Nanobody substitutions against a Chloroflexota protease inhibitor I9 family protein

The surface covered by this nanobody combined a hydrophobic loop with neighbouring strands bearing charged and polar side chains. It belongs to a protease inhibitor I9 family protein from a Chloroflexota bacterium, possibly a single domain of it.

Target sequence: MEILDELRVRLEKNPSATVNLIVRTQDDPRNHAAHLESRGITIRHTYSLISGIAIQAAASDALALAREPWVISMEEDKVVHTL

Starting nanobody (VHH): QVQLVESGGGLVQAGDSLRLSCAASGRTSSIRLMAWFRQAPGKEREFVAAIYLRYGDTYYADSVRGRFTISKDNAKNTVNLRMNSLKSEDTAIYYCAALEGIPDSISDLNRGEYYWGQGTQVTVSS

The two are predicted to dock like this:
Amino acid sequence: MEILDELRVRLEKNPSATVNLIVRTQDDPRNHAAHLESRGITIRHTYSLISGIAIQAAASDALALAREPWVISMEEDKVVHTL
Amino acid sequence: QVQLVESGGGLVQAGDSLRLSCAASGRTSSIRLMAWFRQAPGKEREFVAAIYLRYGDTYYADSVRGRFTISKDNAKNTVNLRMNSLKSEDTAIYYCAALEGIPDSISDLNRGEYYWGQGTQVTVSS
């Protein structure tokens, strides 16, 4: 699982903070929607092109998600989704 | 705010290889994807290849898969298209394109609000 050290540290430092992330998945991201919803994680958008899901979650929930075998990478979603 | 300059076009024989380059300048930090399109005489501009810059994932039109390779040079803010086994039907103006958003799917690659280069001519003679 790939994550920039700066982002990982920020998530660990602020576990209750709400963060917007793009999570890339091993397979079709739609296969994981139920799992994300069961954790109370908001799904903002899905991308078949990059096999990714834009989520909104508590930082602690994102860190727990990073341990899932189907999670390839996490990056901060800094740009508003347009188009 | 983003300028794209293509180079490397020319006249070649069928079966030859050619390498196109695209240099990006301006506000490039917001660019998520770079692509090549082409337009043959009397045809609509068509998608050729794209690269998602952060992770290097590549996408190809079926007509070029296995013959063309898109790649990036992180040090130079450039994207390249290596074209092998060229055919006469590859004759076209080739355009570099850049996109700030993330397309939902491969079919959406044709519909983005791209920044466009001026194009470079590739002519493949038999």
């Amino acid at each position: 699982m790939e994550i920039l050290d700066e982002l990982r540290v920020r998530l660990e430092k602020n576990p209750s903070a709400t963060v917007n992330l793009i999570v890339r998945t091993q397979d079709d991201p739609r296969n994981h929607a139920a799992h994300l919803e069961s954790r109370g994680i908001t799904i903002r958008h899905t991308y078949s092109l990059i096999s990714g899901i834009a989520i909104q979650a508590a930082a602690s929930d994102a860190l727990a998600l990073a341990r899932e075998p189907w999670v390839i990478s996490m990056e901060e979603d800094k740009v508003v989704h347009t188009l | 705010q983003v300028q794209l300059v293509e180079s490397g076009g020319g006249l070649v024989q069928a079966g030859d290889s050619l390498r196109l380059s695209c240099a990006a300048s301006g506000r490039t930090s917001s660019i998520r994807l770079m692509a090549w399109f082409r337009q043959a005489p009397g045809k609509e501009r068509e998608f050729v290849a794209a690269i998602y810059l952060r992770y290097g994932d590549t996408y190809y039109a079926d007509s070029v898969r296995g013959r063309f390779t898109i790649s990036k040079d992180n040090a130079k803010n450039t994207v390249n298209l290596r074209m092998n086994s060229l055919k006469s039907e590859d004759t076209a103006i080739y355009y570099c394109a850049a996109l700030e958003g993330i397309p939902d799917s491969i079919s959406d690659l044709n519909r983005g609000e791209y920044y466009w280069g001026q194009g470079t001519q590739v002519t493949v003679s038999s």

Nothing was tested at the bench, so all structures and effects on binding are a model's predictions. Numbering is sequential along each chain.

At the start, the binder's Tyr52, Tyr59, Ile102, Pro103, Ile106 and Leu109 gathered around the target loop's Tyr47, Leu49 and Ile50, while CDR2 also met the target's Arg24, Ser73 and Glu75. Every substitution was made in the binder, and "the parent" means the best design at that point.

1. Following p.Pro103Ala/p.Ser105Arg, the nanobody was predicted to bind far more weakly. In CDR3, Pro103 had rested on the target's Leu49, while Ser105 only grazed Ser48 and Leu49. The variant could not be placed reliably. Alanine may have loosened a loop that proline stiffened, or arginine may have crowded it.

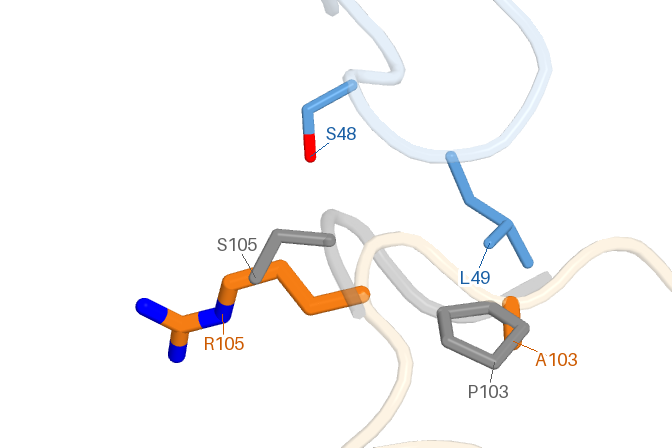
The p.Pro103Ala/p.Ser105Arg sites, with old side chains gray, new ones orange, and target Ser48 and Leu49 blue. Each close-up shows one of several predicted models, with close polar atoms joined by dashes; the description keeps to bonds found in a majority of the models.

2. The p.Asp57Glu/p.Asp104Phe variant, set against the parent, was a weaker predicted binder. Asp57 had formed a salt bridge with the target's Arg24, and Asp104 had hydrogen-bonded to its His45 while pairing backbones with Ser48 and Leu49. No dependable binding mode emerged, but phenylalanine cannot make that side-chain hydrogen bond, and the longer glutamate might have misaligned the bridge.

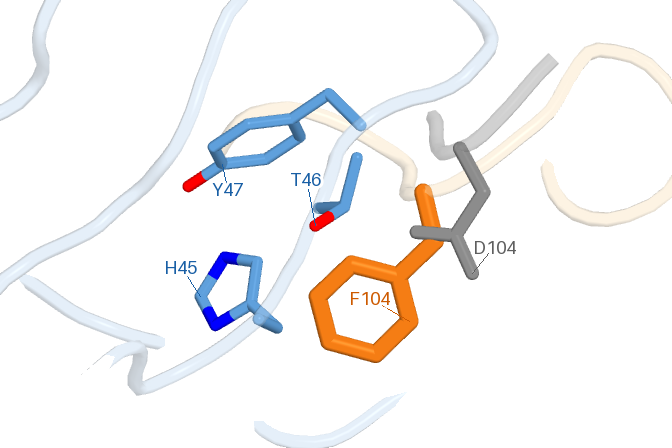
The p.Asp104Phe site beside target His45, Thr46 and Tyr47.

3. Owing to p.Tyr59Lys/p.Asp104Trp, the modelled complex weakened greatly. Tyr59 had lain against the target's Leu49 and hydrogen-bonded to its backbone. Lysine plausibly suited that hydrophobic spot poorly, and tryptophan may have been too bulky where Asp104 had met the target's His45. The new contacts were too uncertain to interpret.

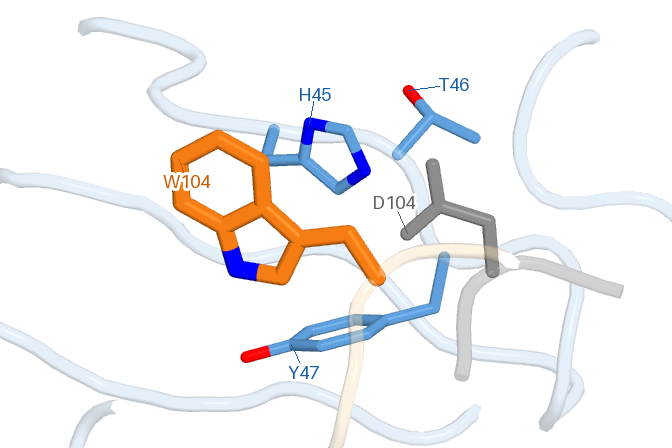
The p.Asp104Trp site with target His45, Thr46 and Tyr47.

4. Introducing p.Tyr59Gln/p.Ser105Asp lowered predicted binding and left the nanobody's placement unclear. Glutamine can hydrogen-bond but lacks the ring that had covered the target's Leu49. Aspartate added charge where Ser105 had skimmed the same loop, so either change could have been costly.

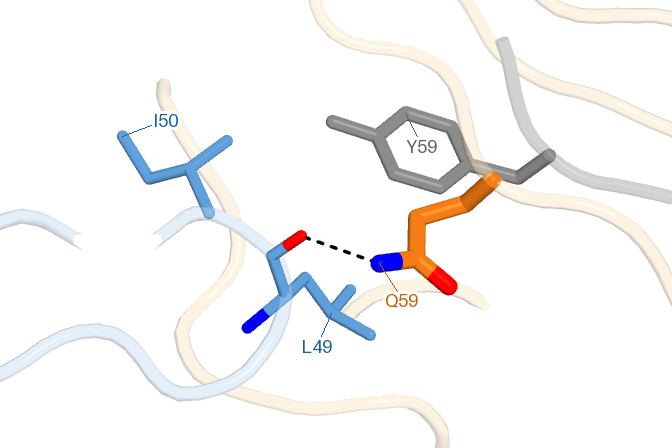
The p.Tyr59Gln site next to target Leu49 and Ile50.

5. Following p.Tyr55Phe/p.Asp57Glu/p.Ile102Phe/p.Pro103Leu, computed binding was much weaker, with no trustworthy geometry. Tyr55 had hydrogen-bonded to the target's Ser73 and Glu75, and phenylalanine lacks its hydroxyl. The other changes altered the partner of target Arg24 and the residues fitted against target Tyr47, Leu49 and Ile50, so no single cause could be assigned.

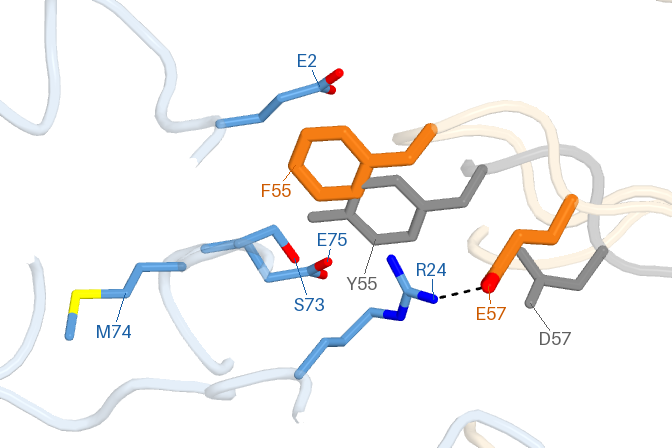
The p.Tyr55Phe/p.Asp57Glu sites near target Arg24, Ser73 and Glu75.

6. The p.Tyr52Lys/p.Ser105Ile variant was predicted to be a far weaker binder than the parent. Tyr52 had leaned on the target's Ile50, a nonpolar surface probably better served by a ring than by lysine. Branched isoleucine may also have strained CDR3 where serine had made little contact. The variant's contacts remained unresolved.

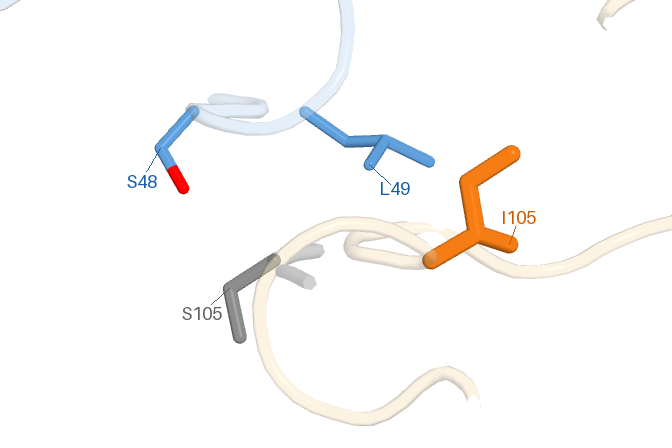
The p.Ser105Ile site, overlaid on the parent's pose, with target Ser48 and Leu49.

7. With p.Ile102Leu/p.Pro103Trp, the predicted complex weakened sharply and had no well-defined arrangement. Ile102 had nestled against the target's Tyr47 and Ile50, and Pro103 against its Leu49. Both replacements were hydrophobic, which suggested that shape or loop conformation mattered beyond greasiness. The starting design remained the parent.

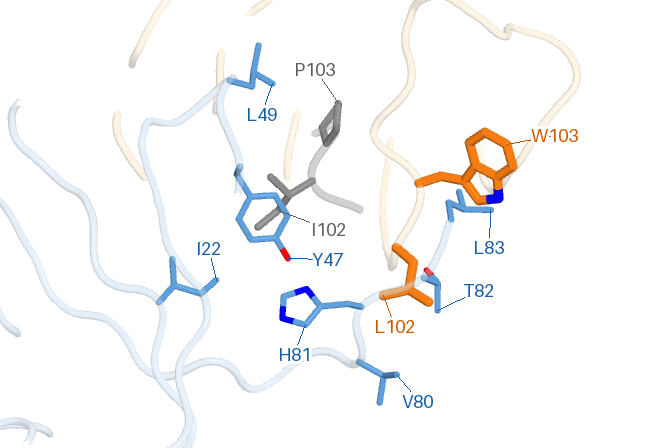
The p.Ile102Leu/p.Pro103Trp sites, overlaid on the parent's pose, near target Ile22, Tyr47 and Leu49.

8. Introducing p.Arg32Tyr/p.Tyr59Trp raised predicted binding, and this variant became the parent. In CDR1, Arg32 had only brushed the target, whereas Tyr32 packed against its Ile22 and Val79 and hydrogen-bonded to the backbone of Lys78 and Val79. Trp59 gave up the hydrogen bond to target Leu49 but covered both Leu49 and Ile50. These gains apparently outweighed the loss of Arg54 packing and a Tyr55 hydrogen bond at target Glu75, and of Ile106 packing at Leu49. Neither substitution could be credited separately.

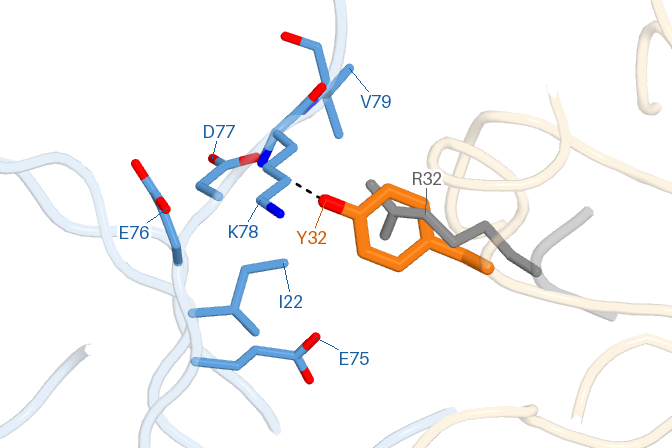
The p.Arg32Tyr site with target Ile22 and the stretch from Glu75 to Val79.

9. Following p.Asp104Glu/p.Ser105Gly, the nanobody was expected to bind about as strongly as before, and the parent was kept. Glu104 lost aspartate's contacts with target His45 but preserved the backbone hydrogen bonds to Ser48 and Leu49, which may have been the more important part. Gly105 stayed as peripheral as serine, and Arg54 regained its packing on target Glu75.

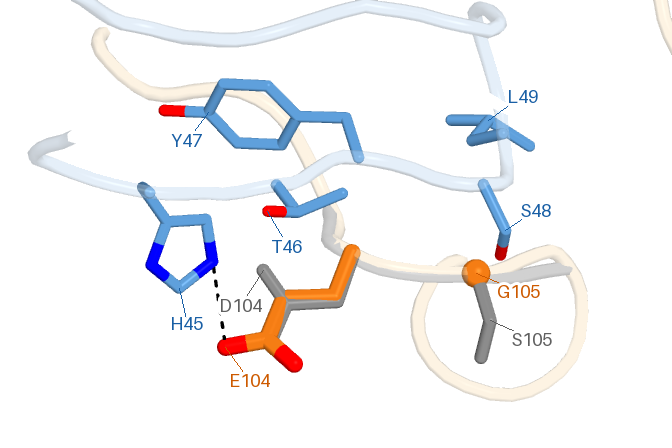
The p.Asp104Glu/p.Ser105Gly sites along target His45 to Leu49.

10. The p.Asp57Glu/p.Ile102Phe variant, compared with the parent, was a much weaker binder in the model, with no credible orientation. Both changes had also appeared in variant 5. Phenylalanine may have overfilled the space beside target Tyr47 and Ile50, while glutamate kept the charge but perhaps not the geometry for target Arg24.

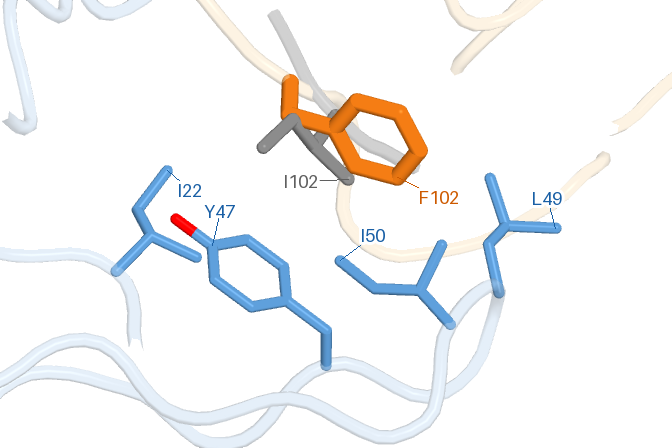
The p.Ile102Phe site among target Ile22, Tyr47, Leu49 and Ile50.

11. Owing to p.Ile102Thr/p.Pro103Leu, the computed complex weakened severely. Thr102 still touched target Tyr47 and Ile50, though with a smaller, more polar side chain. Leu103 scarcely reached target Leu49, where proline had packed, and the binder's Leu109 also lost its hold there. Poorer coverage of this loop was a likely cause, and new packing between Ser30 and target Val79 did not compensate.

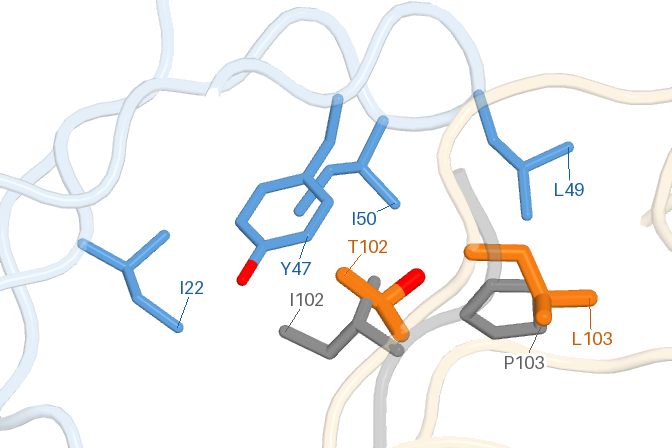
The p.Ile102Thr/p.Pro103Leu sites with target Ile22, Tyr47, Leu49 and Ile50.

12. Introducing p.Tyr32Leu/p.Asp57Glu/p.Asp104Asn/p.Leu109Ser greatly lowered predicted binding. It removed the ring that had met target Ile22 and Val79, lengthened the partner of Arg24, neutralized the acid beside His45, and replaced a hydrophobic neighbour of Leu49 with a small polar one. Without a reliable structure, any of these could have contributed.

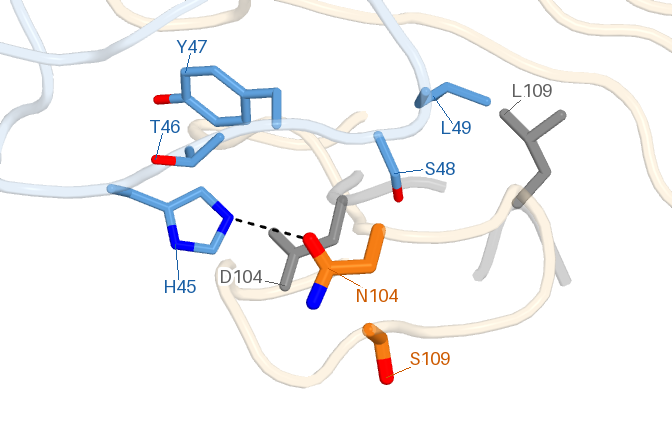
The p.Asp104Asn/p.Leu109Ser sites near target His45 to Leu49.

13. Following p.Ser30Trp/p.Tyr32Lys/p.Tyr55His/p.Ser105Gly, the nanobody was predicted to bind more strongly, and all four substitutions were carried forward. Ser30 had made no lasting contact, but Trp30 lay across target Glu76, Asp77 and Lys78. Lys32 exchanged tyrosine's contacts for a salt bridge to target Glu75 and a hydrogen bond to the Glu76 backbone. His55 traded packing on target Glu2, Arg24 and Ser73 for a hydrogen bond to Ser73, while Gly105 remained marginal. The binder's Glu100 also gained a salt bridge to target Lys78. Better coverage and charge pairing along this mostly acidic stretch plausibly explained the joint gain.

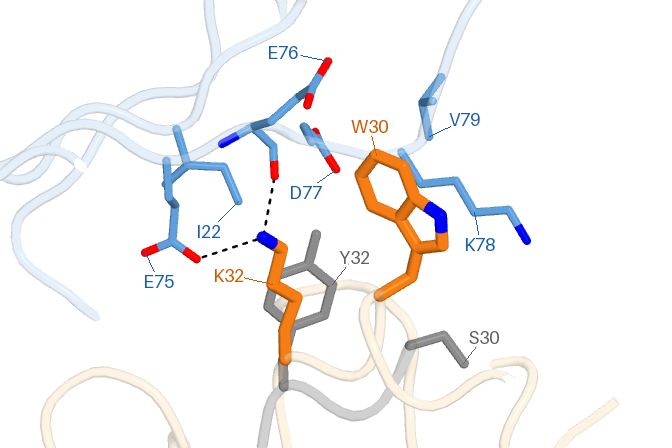
The p.Ser30Trp/p.Tyr32Lys sites with target Ile22 and Glu75 to Val79.

14. The p.Asp104Glu/p.Asn110Gly variant was a stronger predicted binder than the parent and replaced it. Glu104 lost the hydrogen bond to target His45 but kept the packing there and the backbone bonds to Ser48 and Leu49. Position 110 had no steady contact before or after, and Lys32 took over from Ile102 against target Ile22. These contacts did not explain the gain. Since Glu104 had brought no evident benefit in variant 9, an effect of Gly110 on loop shape was possible.

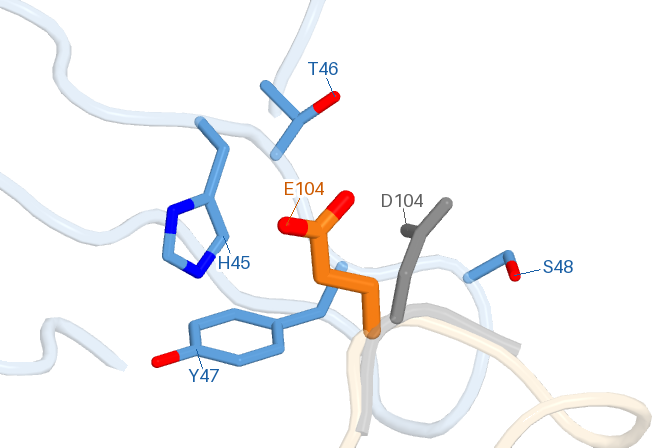
The p.Asp104Glu site beside target His45 to Ser48.

15. With p.Tyr52Arg/p.Asp57Tyr, the modelled complex became far weaker and its geometry uncertain. In the parent, Tyr52 had packed against target Arg24, Ile50 and Glu75 and hydrogen-bonded to Glu75. Adding a positive charge near Arg24 while removing its salt-bridge partner, Asp57, may have turned attraction into repulsion.

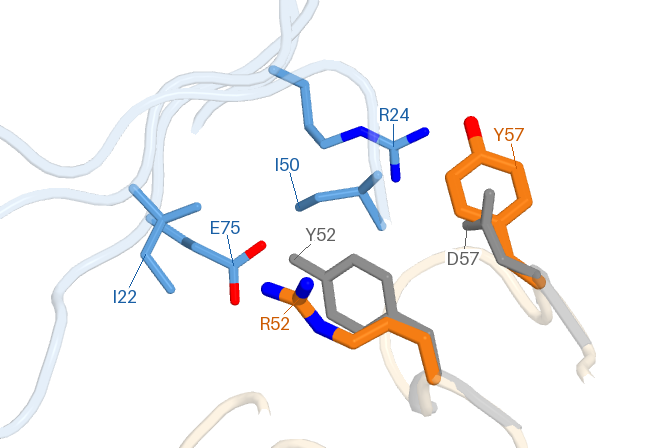
The p.Tyr52Arg/p.Asp57Tyr sites, overlaid on the parent's pose, with target Arg24, Ile50 and Glu75.

16. Introducing p.Asp57Gln/p.Gly105Val lowered computed binding, so the parent stood. Gln57 hydrogen-bonded to the backbone of target Leu49 in place of the salt bridge to Arg24, probably a poor exchange. Val105, like glycine, hardly met target Ser48 and Leu49, although it could have restricted the CDR3 backbone.

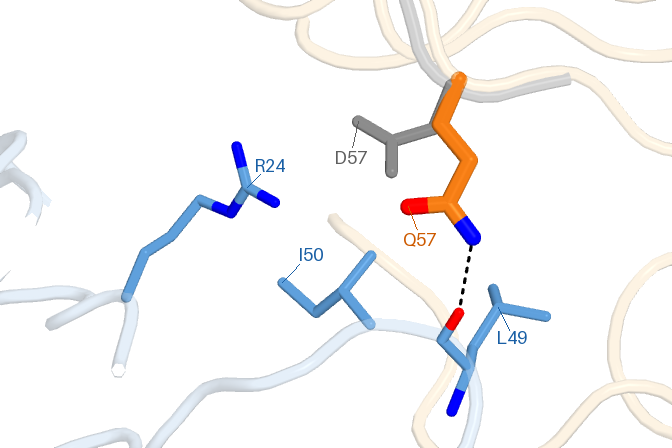
The p.Asp57Gln site with target Arg24, Leu49 and Ile50.

The best design overall was variant 14, which differed from the start by p.Ser30Trp/p.Arg32Lys/p.Tyr55His/p.Tyr59Trp/p.Asp104Glu/p.Ser105Gly/p.Asn110Gly. It was predicted to bind far better than the starting nanobody, with moderate confidence in its interface.

Final sequence: QVQLVESGGGLVQAGDSLRLSCAASGRTSWIKLMAWFRQAPGKEREFVAAIYLRHGDTWYADSVRGRFTISKDNAKNTVNLRMNSLKSEDTAIYYCAALEGIPEGISDLGRGEYYWGQGTQVTVSS

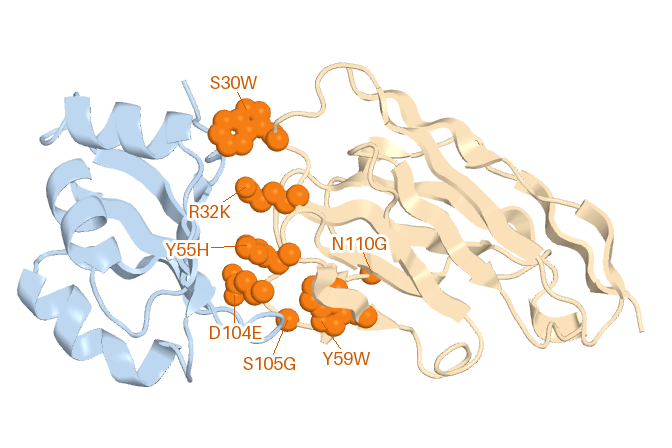
The whole final complex, with the target pale blue, the binder pale orange, and side chains that differ from the start as orange spheres.

The predictions favored a binder that closely enclosed the target's Tyr47, Leu49 and Ile50, using aromatic residues at 52 and 59 together with Ile102, Pro103, Ile106 and Leu109. Binder position 104 fastened onto this loop through its backbone and accepted either aspartate or glutamate, with a small serine or glycine next to it at 105.

Around that core, they favored complementary charges: binder Asp57 against target Arg24, Lys32 against Glu75, and Glu100 against Lys78. The best design also had a broad ring at 30 over target Glu76 to Lys78, and a hydrogen-bonding side chain at 55 for target Ser73.

The changes to avoid, by these predictions, were replacing Asp57 (even with glutamate), reshaping Ile102 or Pro103, removing the rings at 52 or 59, and putting an aromatic at 104 or a larger residue at 105. Every variant combined substitutions, so these preferences were inferred from shared outcomes and were firmest where they recurred.